Tuning an antibody against a Hymenobacter sorting domain

A surface of beta strands and short loops poses a mixed chemical problem. On this one, arginines lie among acidic residues, nonpolar side chains and accessible backbone groups, so a binder must accommodate both signs of charge while fitting closely enough to pack and form hydrogen bonds. The target is a secretion system C-terminal sorting domain-containing protein from Hymenobacter, possibly just one domain of it, and the binder is an antibody Fv. Every structure here, and every rise, fall or lack of change in affinity, is a computational estimate rather than a measurement.

Target sequence: METAKPSSDALKITLDTNPITKRLSVRTDSAGPTRVEINDADGRPVLTRDLITGNRAAVLDVSRLPTGQYIVQCSSGTRKGAKRLMLE

Starting antibody: VH: EVQLVESGGGVVQPGGSLRLSCVASGFTLSNYYMNWVRQAPGKGLEWVAFVSDDGKYKYYAESVRGRFTISRDDSKNTVFLQMDSLRPEDTAIYYCAKRPPEEEPFETDNVLDHWGQGTLVTVSS VL: QSALTQPASVSGSPGQSITISCTGTTSDIGRLAQVSWYQQHPGKAPKAIIFDNDKRPSGISNRFSGSKFGNTASLTISGLQAEDEADYYCAAEAKLMQWLFGGGTKVTVL

In silico complex, binder last:
């Protein structure tokens, strides 16, 4: 039995978009409190949500985000992960 | 109709204890994160405590950590705030407040969309 | 940490527009994406009037609008009316699941 290291161990992030509803589904391999940040190309946060995912995805309304490249960053405890997102 | 009703406030001496209750109606508490927010007389709002929907995760303002305990009993649709080692600066109206429900597909908004009427706690000699 | 900074008071005449600022540090507001605003009449509980910087909950007049640029969020009340006389608070989840409120602004309608 080992504790997770405080380190660069990446959270695994799964993204799925619905182009009709303009919703983004975010799933991580964390069961605990998680901050989800969507950042623009310059690294500025444009959407932040705090949630406890467990075994379900968080669903975010991204209809107000312009077409373009984004980075979805998730943090849970000391674990962090990031994944690219192209909208439209 | 969604309602939150706080109770259990009163007058206590410094060092005393009180337990506040927040009874929810018009919705099932077990699906919601819950918060306590207080307001000292003539002052602004100060967040106090958070409890997750399953009760496993709790956060506290630094000013109350180690003295206050948030809990929930979903079978009674009730959230509690146990306040120990009370100080005069804890004198305030205490509100419970909730975030909006997740919807289909699950959405989580960062807002306290419903608040109770508050219950007054006075800590004085 | 310290409260978000709001002016202590703002006043206006009926029909005018007023704007309330809410300023934080880069770590409070500049790095956070969303701010919410709450209205509180005397003796009453706070009521959410703006979330996600500029969205209105159902039932909130379109006279209330919000914006955020850099480290500052703003609430604008257009067509000022007597019932708008109240205290107004901005808020952000500065830490995970933890709220930070502004000091509050008293709006007076002259």
């Amino acid at each position: 039995m080992e504790t997770a290291k405080p380190s660069s161990d990446a959270l695994k992030i799964t993204l799925d978009t619905n182009p009709i509803t303009k919703r983004l589904s975010v799933r991580t391999d964390s069961a605990g409190p998680t901050r989800v940040e969507i950042n623009d190309a310059d690294g500025r946060p444009v959407l932040t949500r705090d949630l406890i995912t467990g075994n379900r995805a968080a669903v975010l309304d991204v209809s107000r985000l312009p077409t373009g490249q984004y980075i979805v960053q998730c943090s849970s405890g000391t674990r962090k992960g990031a994944k690219r997102l192209m909208l439209e | 109709e969604v309602q939150l009703v706080e109770s259990g406030g009163g007058v206590v001496q410094p060092g005393g204890s009180l337990r506040l209750s927040c009874v929810a109606s018009g919705f099932t508490l077990s699906n919601y994160y819950m918060n306590w927010v207080r307001q000292a007389p003539g002052k602004g709002l100060e967040w106090v405590a958070f409890v997750s929907d399953d009760g496993k995760y709790k956060y506290y303002a630094e000013s109350v950590r180690g003295r206050f305990t948030i809990s929930r009993d979903d079978s009674k649709n009730t959230v509690f705030l146990q306040m120990d080692s009370l100080r005069p600066e804890d004198t305030a109206i205490y509100y419970c407040a909730k975030r909006p429900p997740e919807e289909e597909p699950f959405e989580t908004d960062n807002v306290l969309d419903h608040w109770g009427q508050g219950t007054l706690v006075t800590v004085s000699s | 940490q310290s409260a978000l900074t709001q002016p202590a008071s703002v006043s206006g005449s009926p029909g005018q527009s007023i704007t309330i600022s809410c300023t934080g540090t880069t770590s409070d507001i500049g790095r956070l994406a969303q701010v919410s605003w709450y209205q509180q009449h005397p003796g009453k509980a706070p009521k959410a009037i703006i979330f996600d910087n500029d969205k209105r909950p159902s039932g909130i007049s379109n006279r209330f609008s919000g914006s955020k640029f850099g480290n500052t969020a703003s609430l604008t009340i257009s067509g000022l009316q007597a019932e708008d006389e109240a205290d107004y608070y901005c808020a952000a989840e500065a830490k995970l699941m933890q709220w930070l409120f502004g000091g509050g602004t008293k709006v007076t309608v002259l």

The prefixes H: and L: mark the antibody's heavy and light chains, and residues without a prefix belong to the target. Numbering is sequential along each chain. Each mutant is built on and compared with the baseline, the best design so far.

In the starting model, the heavy chain covers I52 and V59 and reaches the strand carrying T48, R49 and D50. The light chain meets that same strand, lies against P33 and R35, and forms salt bridges with R49 and R64.

The first mutant combines H:R99→L, L:R31→I and L:L32→Q, and predicted affinity falls sharply. In the baseline, H:R99 of CDR-H3 hydrogen bonds to the backbone of D50, which a leucine side chain cannot do. The CDR-L1 residues make only glancing contact, L:R31 with E37, G43 and P45, and L:L32 with R35 and T48. The mutant cannot be placed reliably on the target, so its contacts are unknown and no single substitution can be blamed.

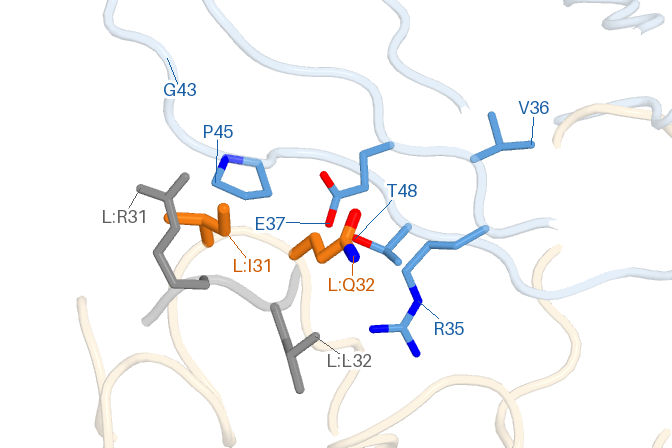
L:R31→I and L:L32→Q laid onto the baseline pose near R35, E37, P45 and T48, with old side chains in gray, new ones in orange and target residues in blue. Throughout, dashed lines are the polar contacts of just the one model drawn; the description keeps to bonds found in a majority of the models.

Pairing H:Y33→N with H:N110→V brings a large fall in predicted affinity. H:Y33, in CDR-H1, packs against I52 and hydrogen bonds to its backbone, while H:N110, in CDR-H3, bonds to the backbone of T48. Asparagine lacks the reach and broad face of tyrosine, and valine has no polar side chain. Either loss could matter, but no dependable complex emerges to distinguish them.

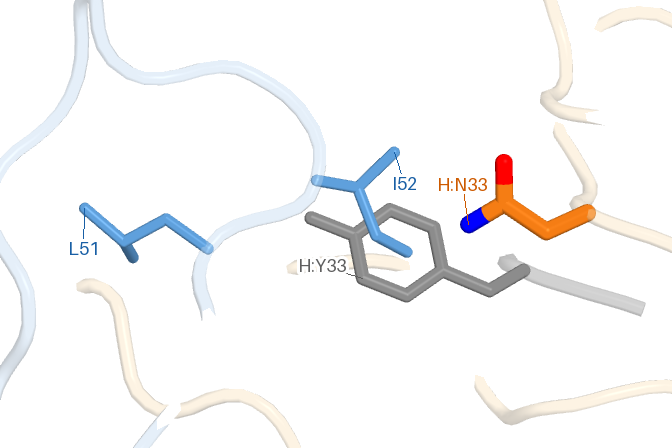
H:Y33→N beside L51 and I52.

With H:Y57→Q alone, predicted affinity falls steeply. This CDR-H2 tyrosine rests against G32, P33 and I52, a patch well suited to a flat ring. The mutant's binding mode is uncertain, but a reasonable inference is that flexible, polar glutamine cannot replace that packing.

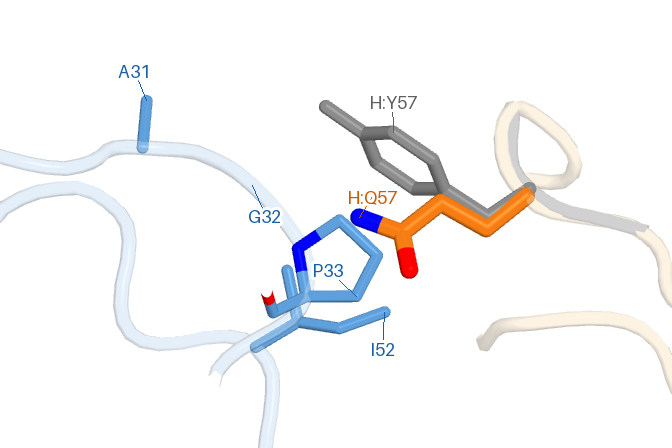
H:Y57→Q laid onto the baseline pose, with A31, G32, P33 and I52.

Next comes L:M97→F in CDR-L3, and predicted affinity rises. Methionine lies against D50, L51 and I52 and makes a backbone hydrogen bond to D50. Phenylalanine keeps all of this and also reaches P33, suggesting that a rigid ring fills the space more completely. Elsewhere, L:R31 gains a salt bridge with E37, while H:Y33 loses its bond to I52 and H:Y57 its contact with G32. This mutant becomes the baseline.

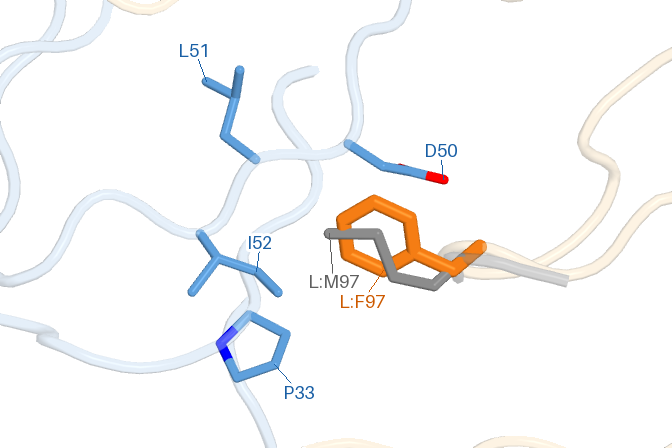
L:M97→F among P33, D50, L51 and I52.

One position earlier in the loop, L:L96→F makes predicted affinity fall sharply. Both leucine and phenylalanine touch P33, T34, R35 and D50, so the difference shows in their neighbors. L:K95 loses its backbone bond to R35, and L:F97 loses both its contact with P33 and its backbone bond to D50. New links from H:Y33 to I52 and from H:D53 to R56 do not compensate. The larger ring probably displaces CDR-L3 from a snug fit.

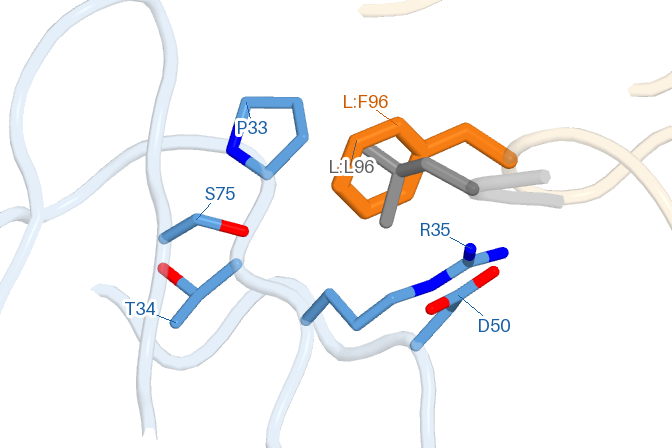
L:L96→F with P33, T34, R35, D50 and S75.

Predicted affinity also falls far with L:L96→Y. Where leucine nestles against P33, T34, R35 and D50, tyrosine gives no trustworthy bound structure. Together with the phenylalanine result, this suggests too little room for an aromatic ring, with or without a hydroxyl.

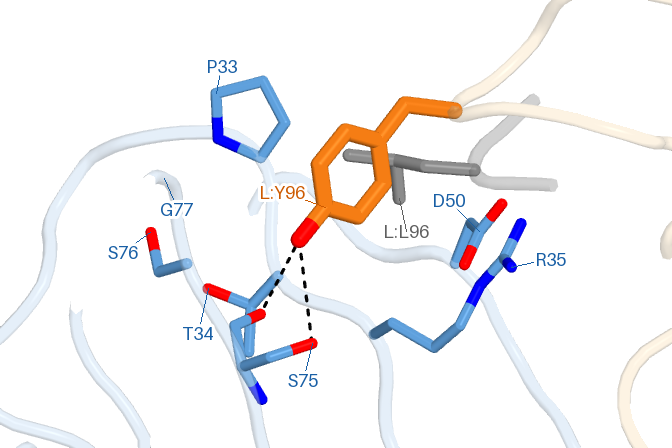
L:L96→Y with P33, T34, R35, D50 and the segment from S75 to G77.

Shortening a CDR-L1 side chain through L:Q34→N leaves predicted affinity about the same. Glutamine packs against L47 and T48 and bonds to the T48 backbone. Asparagine keeps that bond and trades the packing for a hydrogen bond to R49, apparently an even exchange. The baseline keeps glutamine.

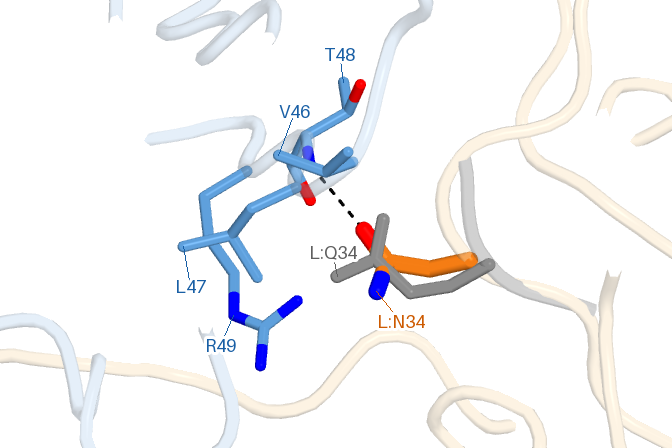
L:Q34→N beside V46, L47, T48 and R49.

When CDR-L2 receives L:D52→P, predicted affinity falls. Aspartate forms a salt bridge with R49, whereas proline makes no lasting contact with the target. The bridge from L:D54 to R64 and the bond from L:Q34 to T48 also disappear, although H:Y33 regains its bond to I52. The missing charge is a likely cause, and proline's constrained backbone may disturb the loop as well.

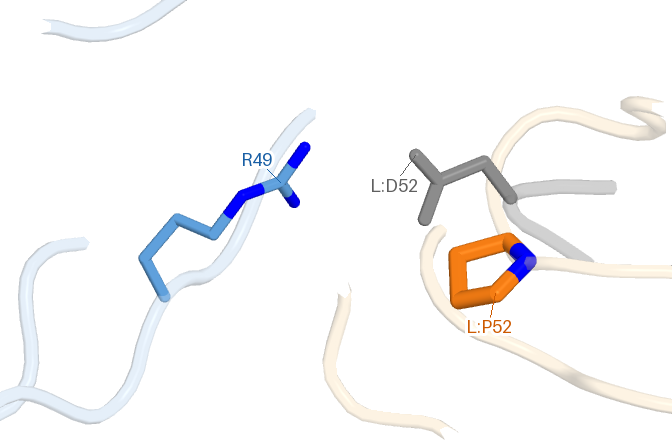
L:D52→P opposite R49.

For the combination of H:E104→V, H:D109→E and L:E93→Q, predicted affinity rises. In CDR-L3, L:E93 sits close to D50, like charge against like charge. Glutamine removes that repulsion, hydrogen bonds to D50 and preserves the backbone bond to R35. The CDR-H3 residues contribute little directly: H:V104 brushes R56 where glutamate had no steady partner, and H:E109 gives up the faint contact with R49 that aspartate has in this baseline. L:Q34 gains a bond to the V46 backbone but loses its packing on T48, and H:N110 loses its bond to T48. Charge relief is a plausible explanation, though it is not tested alone. All three substitutions enter the baseline.

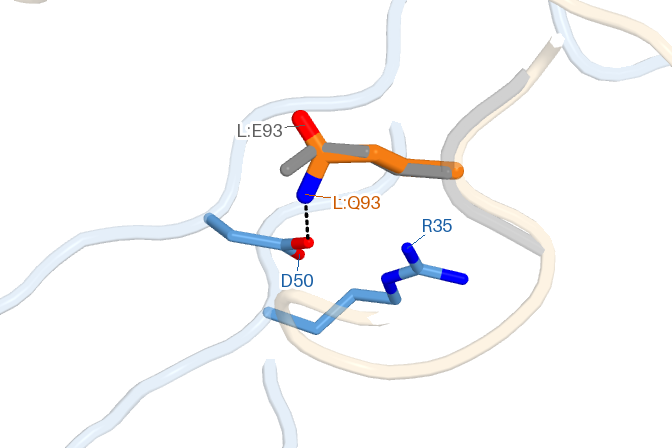
L:E93→Q beside R35 and D50.

A mutant carrying H:P105→V, L:K95→P and L:L96→Y shows a steep fall in predicted affinity. H:P105 in CDR-H3 packs against V59 and shares a backbone bond with it, while valine only grazes V59 and R56. L:P95 touches R35, but the backbone bonds to R35 from this position and from L:A94 are gone; proline restricts the backbone and has no amide hydrogen to donate. L:Y96 abandons leucine's packing and scarcely meets D50. The effects cannot be separated, although tyrosine here was already very costly on its own.

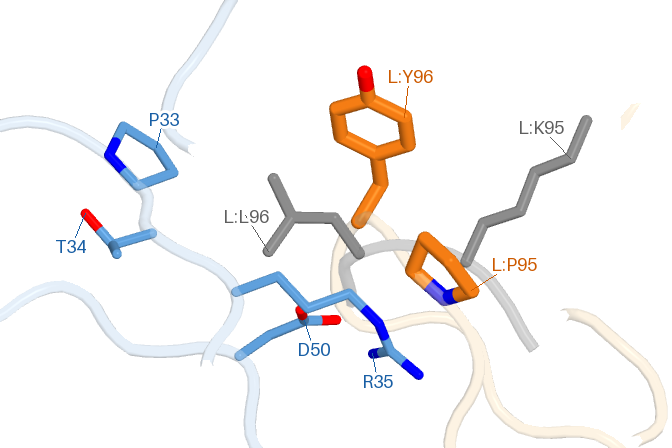
L:K95→P and L:L96→Y with P33, T34, R35 and D50.

H:E107→D, in CDR-H3, has essentially no effect on predicted affinity. Both acids lie against R49 and L60. Aspartate exchanges a backbone bond with V59 for a salt bridge with R49, and H:N110 recovers its bond to T48. An added salt bridge need not be a net gain, and the substitution is not kept.

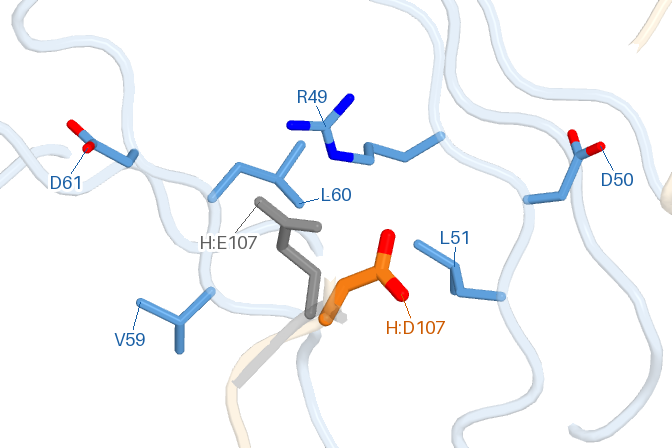
H:E107→D near R49, V59, L60 and D61.

Predicted affinity holds steady with H:F106→T. Phenylalanine packs against V59, which the smaller threonine hardly reaches, so this CDR-H3 contact seems to contribute little. The baseline is unchanged.

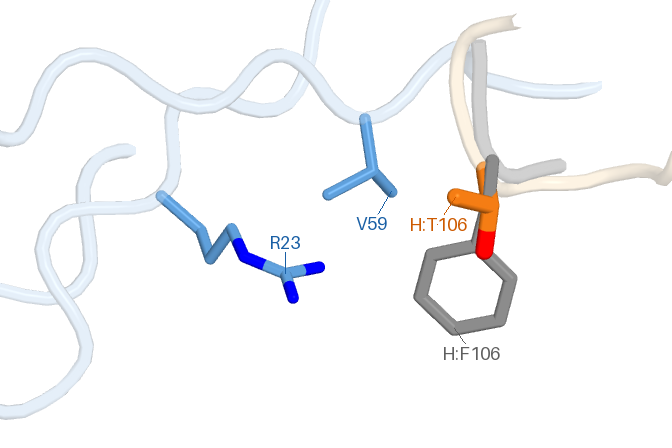
H:F106→T with R23 and V59.

Together, H:P105→L and L:D52→E leave predicted affinity roughly level. Leucine loses proline's packing and backbone bond with V59, while glutamate maintains the salt bridge to R49. H:N110 regains its bond to T48, and L:Q34 loses its bond to V46. Offsetting effects are possible, but R49 appears to accept either acid. Neither substitution is carried forward.

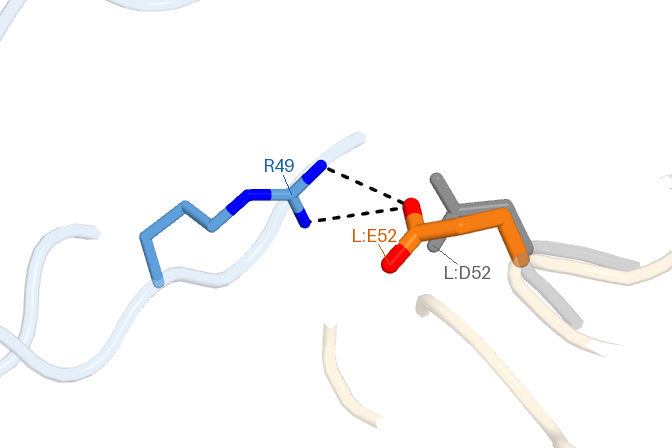
L:D52→E opposite R49.

On combining L:Q34→N with L:Q93→L, predicted affinity rises. L:N34 simply packs against T48, giving up glutamine's contact with L47 and its bonds to V46, T48 and R49. L:L93 keeps the backbone bond to R35 but cannot hydrogen bond to D50 as glutamine did. Meanwhile, L:A33 and H:N110 gain bonds to T48, L:R31 loses one to G43, and L:K55 comes close to the like-charged R49. These contacts do not clearly explain the gain. The earlier neutral result for L:Q34→N hints that leucine is responsible, but that comparison used a different baseline. Both substitutions are retained.

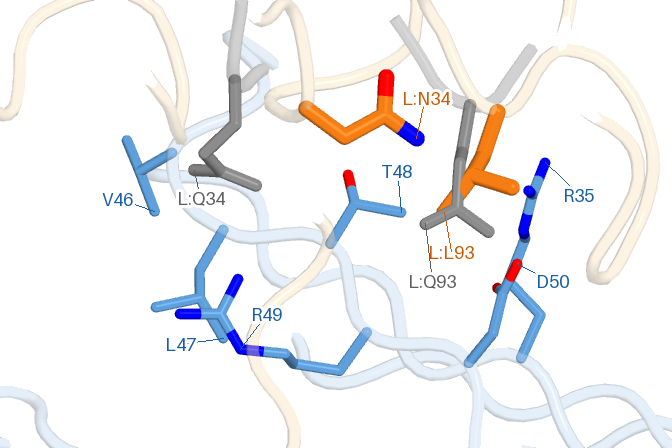
L:Q34→N and L:Q93→L with R35 and the strand from V46 to D50.

With L:R31→F, L:L32→R and L:F97→W, predicted affinity falls heavily. The first removes the charge that pairs with E37, the second puts a positive charge near R35, and the third enlarges the ring fitted against P33, D50, L51 and I52. Each is a possible cause, and the model offers no reliable complex to decide among them. The baseline stands.

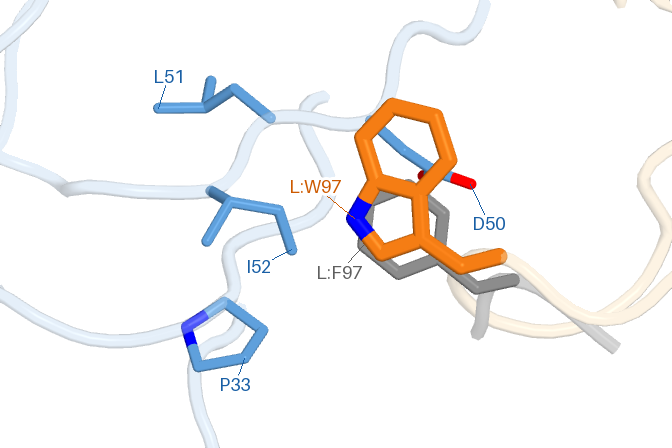
L:F97→W among P33, D50, L51 and I52.

The best design therefore differs from the start by H:E104→V, H:D109→E, L:Q34→N, L:E93→L and L:M97→F. Its predicted affinity is far higher, and its interface is modelled with confidence.

Final antibody: VH: EVQLVESGGGVVQPGGSLRLSCVASGFTLSNYYMNWVRQAPGKGLEWVAFVSDDGKYKYYAESVRGRFTISRDDSKNTVFLQMDSLRPEDTAIYYCAKRPPEEVPFETENVLDHWGQGTLVTVSS VL: QSALTQPASVSGSPGQSITISCTGTTSDIGRLANVSWYQQHPGKAPKAIIFDNDKRPSGISNRFSGSKFGNTASLTISGLQAEDEADYYCAALAKLFQWLFGGGTKVTVL

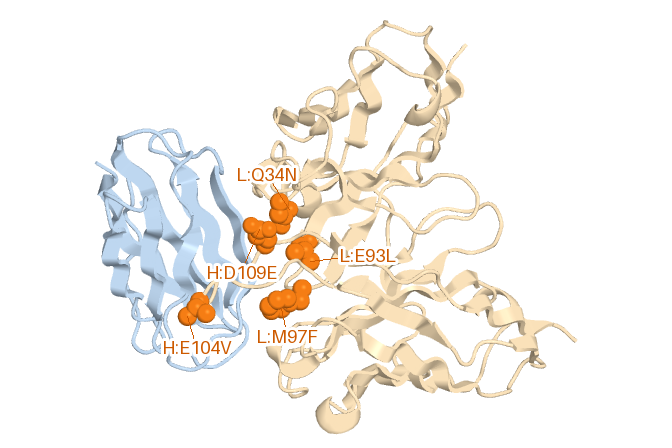
The final complex, with the target in pale blue, the antibody in pale orange and side chains that differ from the start as orange spheres.

The predictions favor a binder that covers P33 and I52 with aromatic side chains: tyrosine at H:57, phenylalanine at L:97 and, on less direct evidence, tyrosine at H:33. Next to these, L:96 appears to need the more modest size of leucine. CDR-L3 should keep its backbone bonds to R35 and D50, and the favored designs carry an uncharged residue at L:93, which need not hydrogen bond to D50.

Around this core, the predictions favor an acid at L:52 for R49. The best model also pairs L:D54 with R64 and L:R31 with E37, and holds T48 through L:A33 and H:N110, though none of these is tested in isolation. L:34, H:106 and H:107 tolerate the replacements tried. The changes to avoid are an aromatic ring at L:96, loss of the ring at H:57 and proline at L:52, with caution also warranted for proline at L:95 and a negative charge beside D50.